The target, hydrogenase maturation factor HypA from the Terrabacteria group: MSVTENILSLASDHAQKSGATRVTAINLVIGQLSSIVDDSVQFYWDLISENTICAGSILNFNRTPAIFRCLACQHEFSLEARLSPCPSCGSIRNQLISGEEFYLDSIEIEK

The starting design, a 65-residue minibinder: DDYEMMDMILERIRQKNEEADPDKEEVILEPLPDSNPRRRRLTLKANIPIDLAAVEAHLRRLINA

Backbone model:
């Protein structure tokens, strides 16, 4: 089951339990490393959500940056174009401290 | 090397997936701050399992960028 199919199931289930007649927006928090989001996601969403309580809904993505903390020198740095060692000391022992979030934050509904 | 860092990231995310509990959802239903009284925001904070194979593919692209 694809990521978008999981989102549809989750949003639809909670909307129905809340007595909603439709879902108008779906708000996701997705870390930079958790999933790839490109233009095809919205096209696929429009297709699979048709004829469901989520039909016509908008996907809103809140992307969080990937942030590392160097275990050797404690420098914090963000992911750039390449995966690289700590820019301060060159260590590869870097702990991921942000960017692995993946959750359905909220949905907007009509009763 | 770059591949060692990738493996550490994948292991961290694997651990995060194991900590996720989709049944521990906090549900808050509140009106939206617009004028439509029928509109609500349902706050869920429901975790979604991460596809590790997709993450690995992404990290490999970042190594070769």
């Amino acid at each position: 089951m694809s990521v978008t199919e999981n989102i549809l199931s989750l949003a639809s289930d909670h909307a129905q339990k809340s007595g909603a007649t439709r879902v108008t927006a779906i708000n996701l928090v997705i870390g930079q490393l958790s999933s790839i989001v490109d233009d095809s996601v919205q096209f696929y969403w429009d297709l699979i959500s048709e004829n469901t309580i989520c039909a016509g809904s908008i996907l809103n993505f809140n992307r969080t940056p990937a942030i590392f903390r160097c275990l050797a020198c404690q420098h914090e740095f963000s992911l750039e174009a390449r995966l690289s060692p700590c820019p301060s000391c060159g260590s590869i022992r870097n702990q991921l401290i942000s960017g692995e979030e993946f959750y359905l934050d909220s949905i907007e509904i009509e009763k | 090397d770059d591949y060692e860092m990738m493996d550490m990231i994948l292991e961290r995310i694997r651990q995060k997936n194991e900590e996720a509990d989709p049944d521990k959802e906090e549900v808050i239903l509140e009106p939206l701050p617009d004028s439509n009284p029928r509109r609500r925001r349902l706050t869920l904070k429901a975790n979604i399992p991460i596809d590790l194979a997709a993450v690995e593919a992404h990290l490999r692209r970042l190594i070769n960028a």

The site centered on the target's last strand and the residue just beyond it, Glu101 to Lys111, along which the binder paired backbone to backbone. On one side lay a target helix bearing Ile7, Leu10 and His14. On the other, the binder's two helices covered a surface that included the target's Ser34, Phe68 and Leu83. Every structure and every effect on binding described here was computed by a prediction model, and none was measured.

Each variant was compared with its parent, the best design up to that point. Substitutions always refer to the binder.

## Variant 1: R39G

R39G was predicted to be neutral. Arg39, in the binder's second strand, had formed a salt bridge with target Glu108, whereas glycine only grazed target Ile109. Binder Arg41 also paired with that glutamate, which may have made the lost bridge dispensable. The starting design remained the parent.

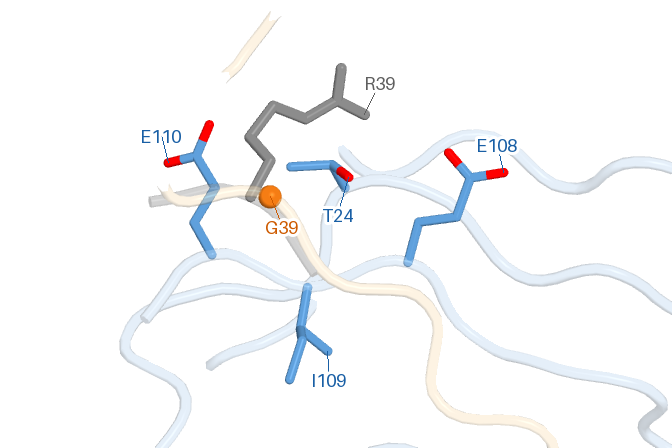
R39G near target Thr24, Glu108, Ile109 and Glu110, with the old side chain in gray, the new one in orange and target residues in blue. Dashes in these pictures mark polar contacts in a single prediction; the discussion ignores those that don't recur across predictions.

## Variant 2: A46S

Predicted binding was essentially unchanged by A46S. In the binder's third strand, serine rested against target Leu10 and made a backbone hydrogen bond with target Leu104, just as alanine had. The added hydroxyl found no partner on the target, and the substitution was not kept.

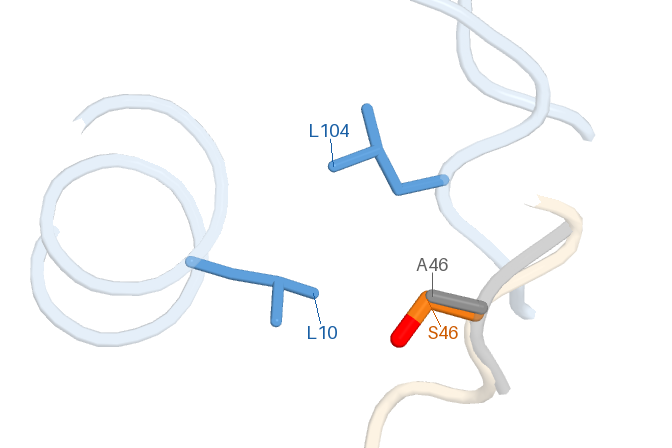
A46S beside target Leu10 and Leu104.

## Variant 3: K16R/L29E

K16R/L29E brought a predicted gain and became the parent. In the binder's first helix, Lys16 had leaned on target Glu100, while arginine hydrogen-bonded to the backbone of target Phe102. In the first strand, Leu29 had hardly reached target Ile109, while glutamate formed a salt bridge with target Lys111. Either new polar contact could account for the gain.

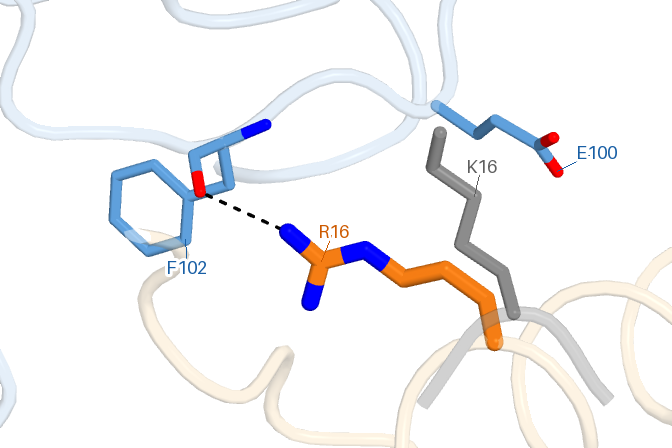
K16R with target Glu100 and Phe102.

## Variant 4: M5F/R38E

M5F/R38E scored level with the parent and was set aside. Phenylalanine in the first helix kept methionine's contacts with target Phe68, Leu83 and Ser84 and added Asn94, suggesting that this patch accepts either hydrophobic side chain. At loop position 38, glutamate gave up arginine's side-chain contacts with target Lys111 but preserved the backbone pairing.

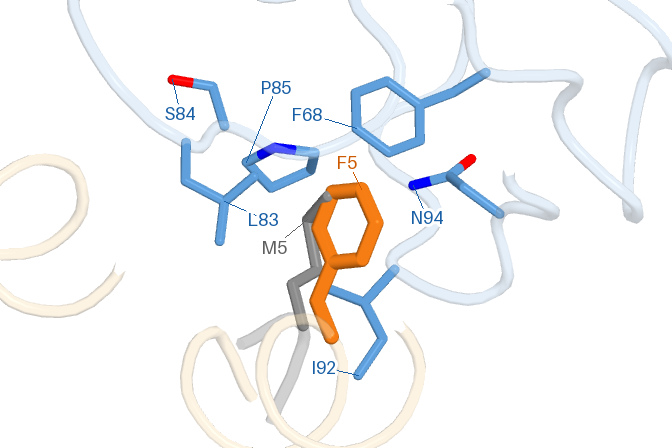
M5F among target Phe68, Leu83, Ser84 and Asn94.

## Variant 5: R40S/N47F

The pair R40S/N47F was predicted to be harmless, with no gain to carry forward. Serine held the second strand's backbone bond to target Ile109 but no longer reached target Lys111. That removed both some packing and a close approach of positive charges, effects that may have canceled. Phenylalanine at 47, like asparagine, only skimmed the target.

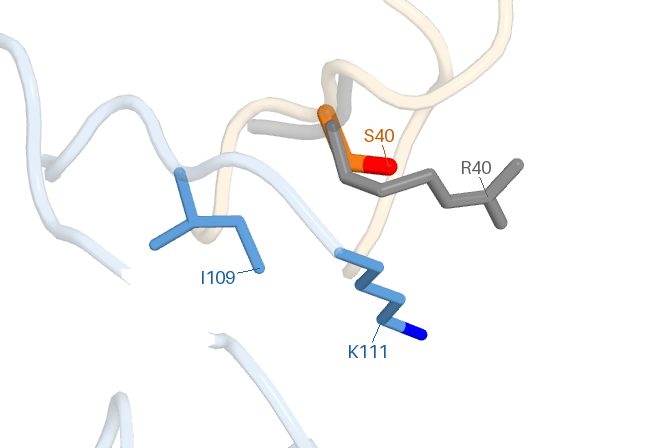
R40S next to target Ile109 and Lys111.

## Variant 6: M6R/L42A

M6R/L42A made little predicted difference, so the parent stood. Leu42, in the binder's second strand, had nestled against target His14, Ser18, Ile107 and Ile109, and alanine retained only the backbone bond to Ile107. The contacts do not explain why so much packing could be spared. Binder position 6 stayed at the fringe of target Leu83.

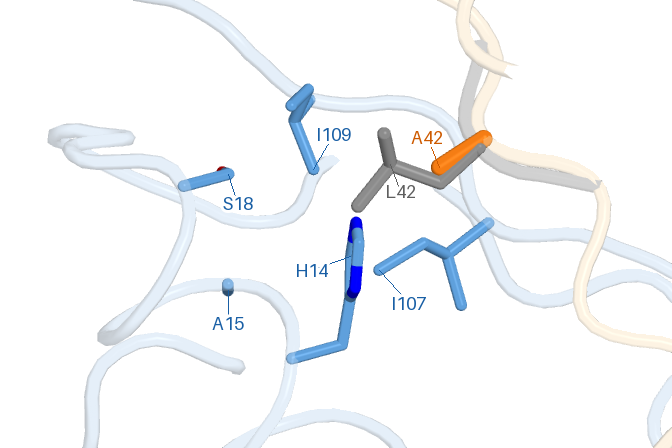
L42A facing target His14, Ser18, Ile107 and Ile109.

## Variant 7: I13M/N64E

I13M/N64E was also predicted to be neutral and was not adopted. Methionine in the first helix settled against target Leu33 and Glu100, which isoleucine had only brushed in the parent. In the second helix, Asn64 had been in faint contact with target Arg82, and glutamate formed no lasting contact despite its complementary charge.

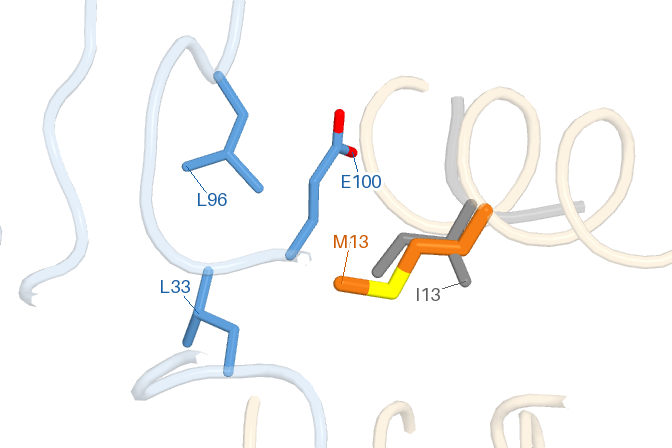
I13M with target Leu33, Leu96 and Glu100.

## Variant 8: R16K/K45R

By the score, R16K/K45R was equivalent to the parent, which was retained. The restored lysine made the same hydrogen bond to the backbone of target Phe102 as arginine had. In the third strand, arginine at 45 reproduced lysine's salt bridge with target Asp105 and its packing against Tyr103. Either basic residue seemed to serve at both positions, hinting that L29E mattered more in variant 3.

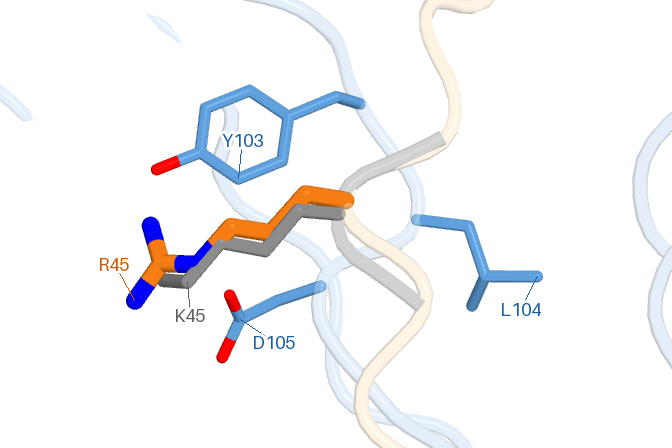
K45R alongside target Tyr103, Leu104 and Asp105.

## Variant 9: A46D/I48F

Neither a gain nor a loss was predicted for A46D/I48F. Aspartate kept alanine's backbone bond, touched target Leu10 and hydrogen-bonded to target His14. In the following loop, phenylalanine extended isoleucine's contacts with target Ile7 and Phe102 through Leu104 to include Asn6, Leu10 and Leu28. The larger footprint did not earn the variant the parent's place.

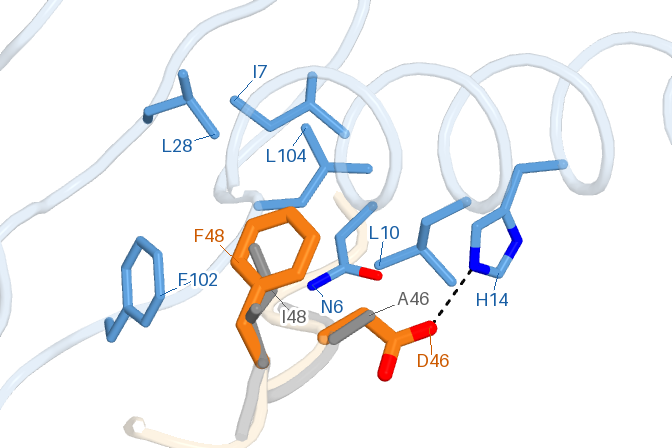
I48F and A46D amid target Asn6, Ile7, Leu10, His14, Leu28, Phe102 and Leu104.

## Variant 10: R12K/L42P

R12K/L42P was predicted to be strongly deleterious and was rejected. Lysine in the first helix kept arginine's hydrogen bond to the backbone of target Leu96. Proline at 42 retained a backbone bond with target Ile107 but lost leucine's contacts with target His14 and Ser18.

Alanine had shed those contacts harmlessly, so lost packing is an unlikely explanation. More plausibly, proline strained the paired strand, since its ring restricts the backbone and leaves no amide hydrogen to donate. A contribution from R12K cannot be excluded.

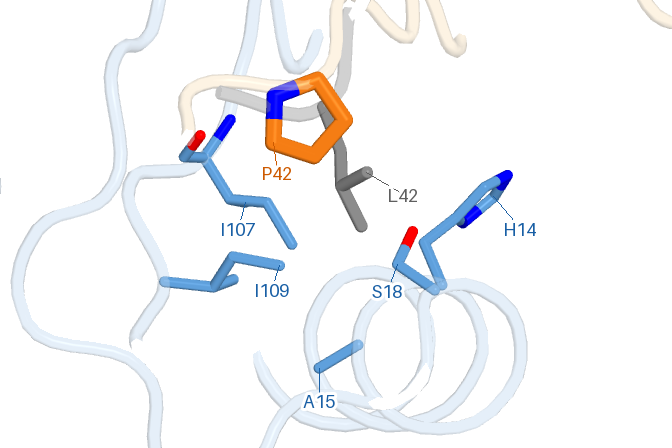
L42P opposite target His14, Ser18, Ile107 and Ile109.

## Variant 11: R40W/I50H

R40W/I50H came out about even in predicted binding and was not kept. Tryptophan covered target Ile109 and Lys111 as arginine had, without the like charge. At loop position 50, histidine kept isoleucine's packing against target Ser34 and Phe102 and added hydrogen bonds to Ser34 and the Glu100 backbone. Losses elsewhere, including binder Arg16's bond to target Phe102, may have offset these additions.

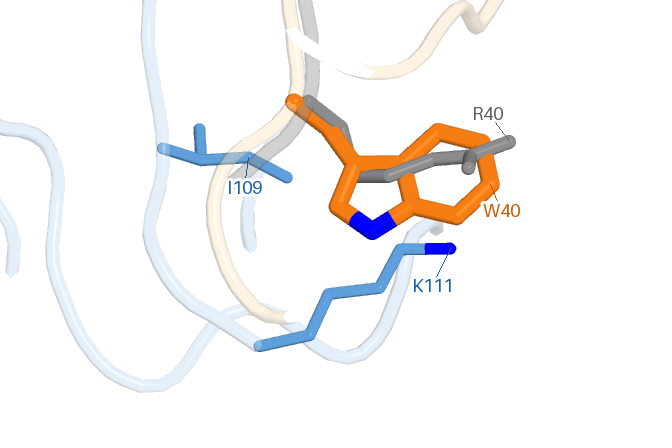
R40W beside target Ile109 and Lys111.

## Variant 12: D1P/R38G

With D1P/R38G the prediction was again neutral, and the parent stayed. The binder's first residue scarcely met target Ile92 in either form. Glycine at 38 lost arginine's side-chain contacts with target Lys111 while keeping the backbone bond. As in variant 4, the main chain appeared to be enough here.

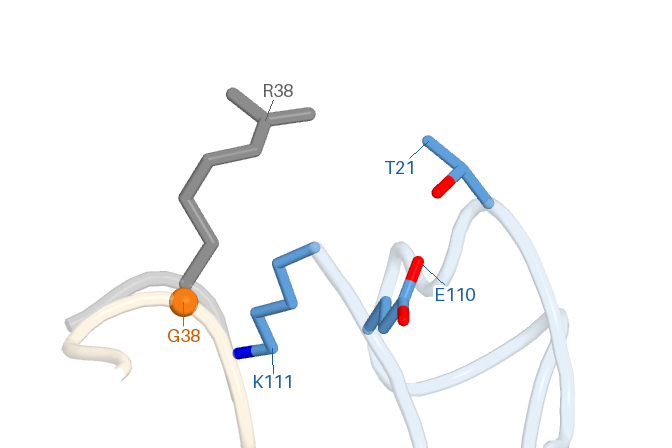
R38G near target Thr21, Glu110 and Lys111.

## Variant 13: D1S/I50Q

D1S/I50Q was predicted to improve binding and became the new parent. Serine, like aspartate, made only glancing contact with target Ile92. Glutamine preserved isoleucine's packing and added hydrogen bonds to target Ser34 and to the backbones of Ser35 and Glu100. Nearby, binder His58 and Leu59 gained contacts with target Ser34 and Leu33, respectively.

An amide that both donates and accepts hydrogen bonds suits these polar loops, making I50Q the likelier contributor, although it was not tested alone. Histidine had made similar bonds in a neutral variant, so the exact geometry may matter.

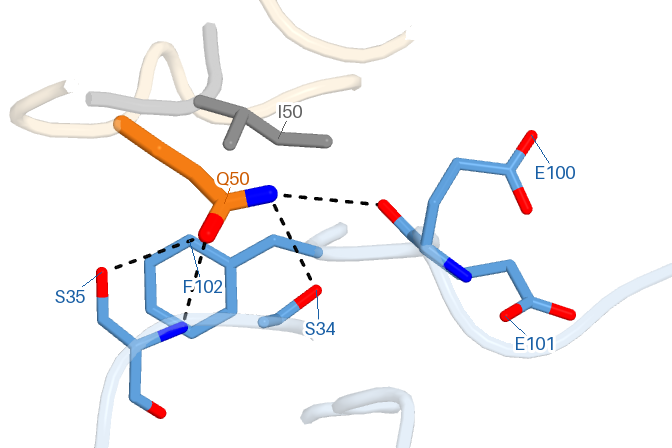
I50Q among target Ser34, Ser35, Glu100 and Phe102.

## Variant 14: E25V

On its own, E25V was predicted to be beneficial, and it was carried forward. The glutamate, in a binder loop, had no persistent target contact in the parent, whereas valine lay against target His14. Binder Leu44 also traded its contact with target Leu104 for Ser106 and Ile107. A small hydrophobic side chain probably covered the histidine ring better than a flexible, charged one.

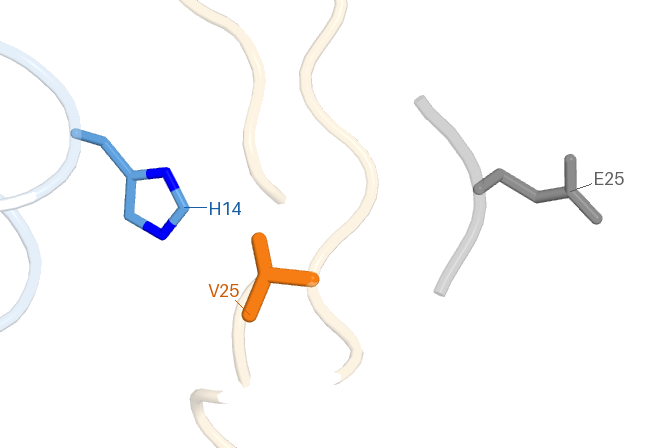
E25V at target His14, with the old binder superimposed on the new pose.

## Variant 15: L42W/L44N

A large predicted loss followed from L42W/L44N, which was discarded. Tryptophan gave up leucine's contact with target Ile109 and reached His14 and Lys17 on the target helix. At loop position 44, asparagine hydrogen-bonded to target His14 but lost leucine's packing against Ser106 and Ile107. Both backbone pairings survived. A polar amide in a largely hydrophobic seam, a bulky ring beside it, or the two together may have been responsible.

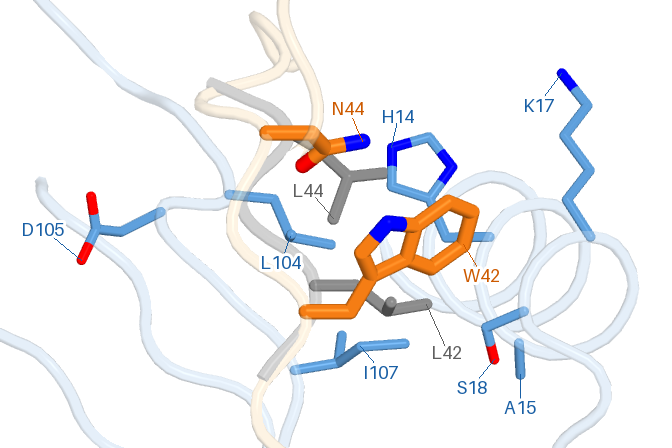
L42W and L44N with target His14, Lys17, Ser18, Asp105 and Ile107.

## Variant 16: D2L/N47H

D2L/N47H left predicted binding about where it was, and the parent was unchanged. Leucine at the start of the first helix lay against target Leu83, Ser84 and Pro85, a loop that aspartate had only grazed. Histidine at 47 turned asparagine's slight contact with target Phe102 into a hydrogen bond to its backbone. Both additions may have been too peripheral to count.

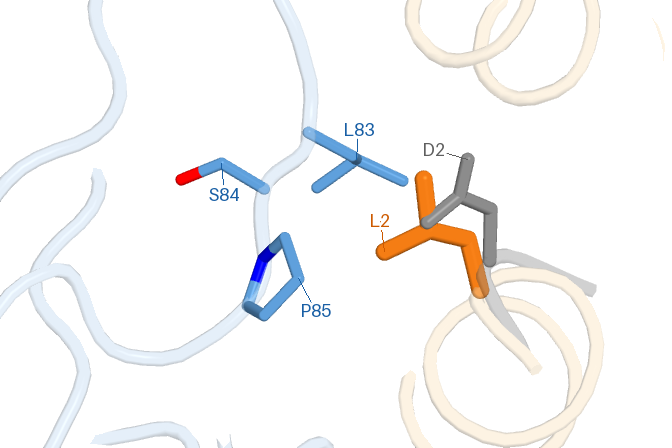
D2L beside target Leu83, Ser84 and Pro85.

## Variant 17: A46L/Q50I

A46L/Q50I was inferior by the score and was dropped. Leucine kept alanine's backbone bond and added packing against target Leu10 and Leu104. Isoleucine at 50 still touched target Phe102 but could not make glutamine's hydrogen bonds to target Ser34 and the Glu100 backbone. Their loss is a plausible cause and fits variant 13, though crowding at 46 remains possible.

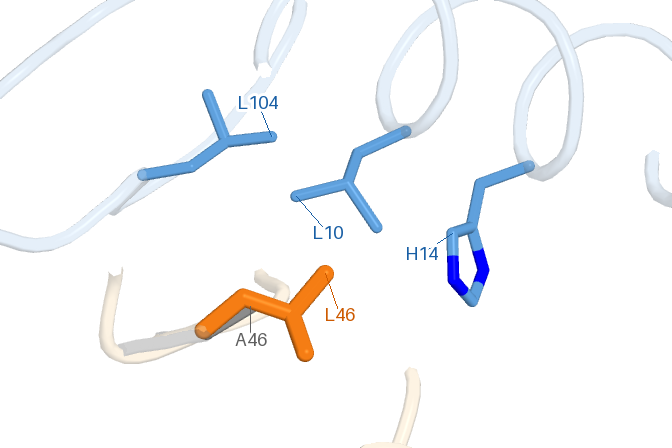
A46L near target Leu10, His14 and Leu104.

## Variant 18: N36R/I48Y

N36R/I48Y was predicted to be neutral and was not retained. Loop position 36 stayed at the margin of target Glu110. Tyrosine kept isoleucine's contacts with target Ile7 and Phe102, lost Tyr103, and reached Val3 and Asn6. As in variant 9, an aromatic ring was accommodated without evident benefit.

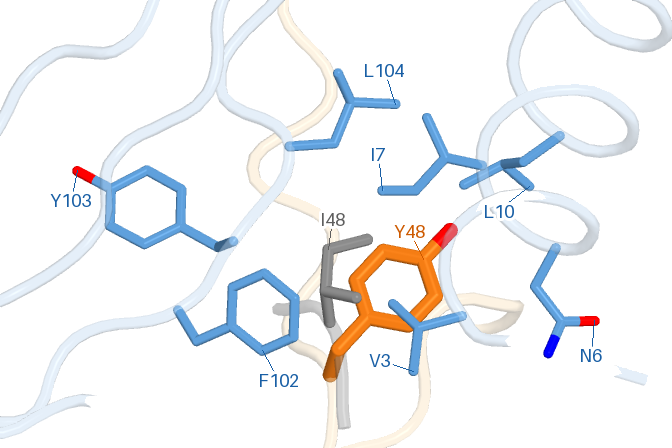
I48Y among target Val3, Asn6, Ile7, Phe102 and Tyr103.

## The final design

The best design overall was variant 14, which carried D1S/K16R/E25V/L29E/I50Q and was far superior to the start by the score, with a confidently predicted interface.

Its sequence: SDYEMMDMILERIRQRNEEADPDKVEVIEEPLPDSNPRRRRLTLKANIPQDLAAVEAHLRRLINA

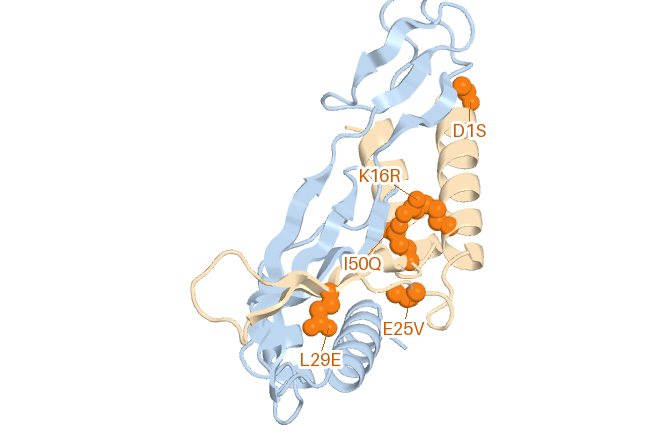
The whole final complex, with the target in pale blue, the binder in pale orange and the side chains that differ from the start as orange spheres.

## What HypA wants from a binder

The predictions favored an interface built on backbone pairing between binder residues 38 to 48 and the target stretch from Phe102 to Lys111. Many side chains along it were negotiable: the arginines at 38, 39 and 40 could each be replaced, and position 45 took lysine or arginine opposite target Asp105. Position 48 accepted isoleucine or an aromatic residue. On the helical side, hydrophobic residues at binder positions 5, 9, 59 and 63 covered the patch formed by target Leu33, Phe68 and Leu83, though the need for them was not tested.

The predicted gains lay on the flanks of the pairing. The clearest preference was for valine over glutamate at binder position 25, against target His14. Paired substitutions also pointed to glutamine at 50, bonding to target Ser34 and the Glu100 backbone, and to glutamate at 29, opposite target Lys111, with either basic residue at 16.

The predictions favored keeping leucine at binder positions 42 and 44, although alanine was tolerated at 42. The likeliest things to avoid, each inferred from a double substitution, were proline in the paired strand, a bulky residue at 42 together with a polar one at 44, and giving up the hydrogen bonds at 50 while placing leucine at 46. Simply adding contacts often left predicted binding unchanged.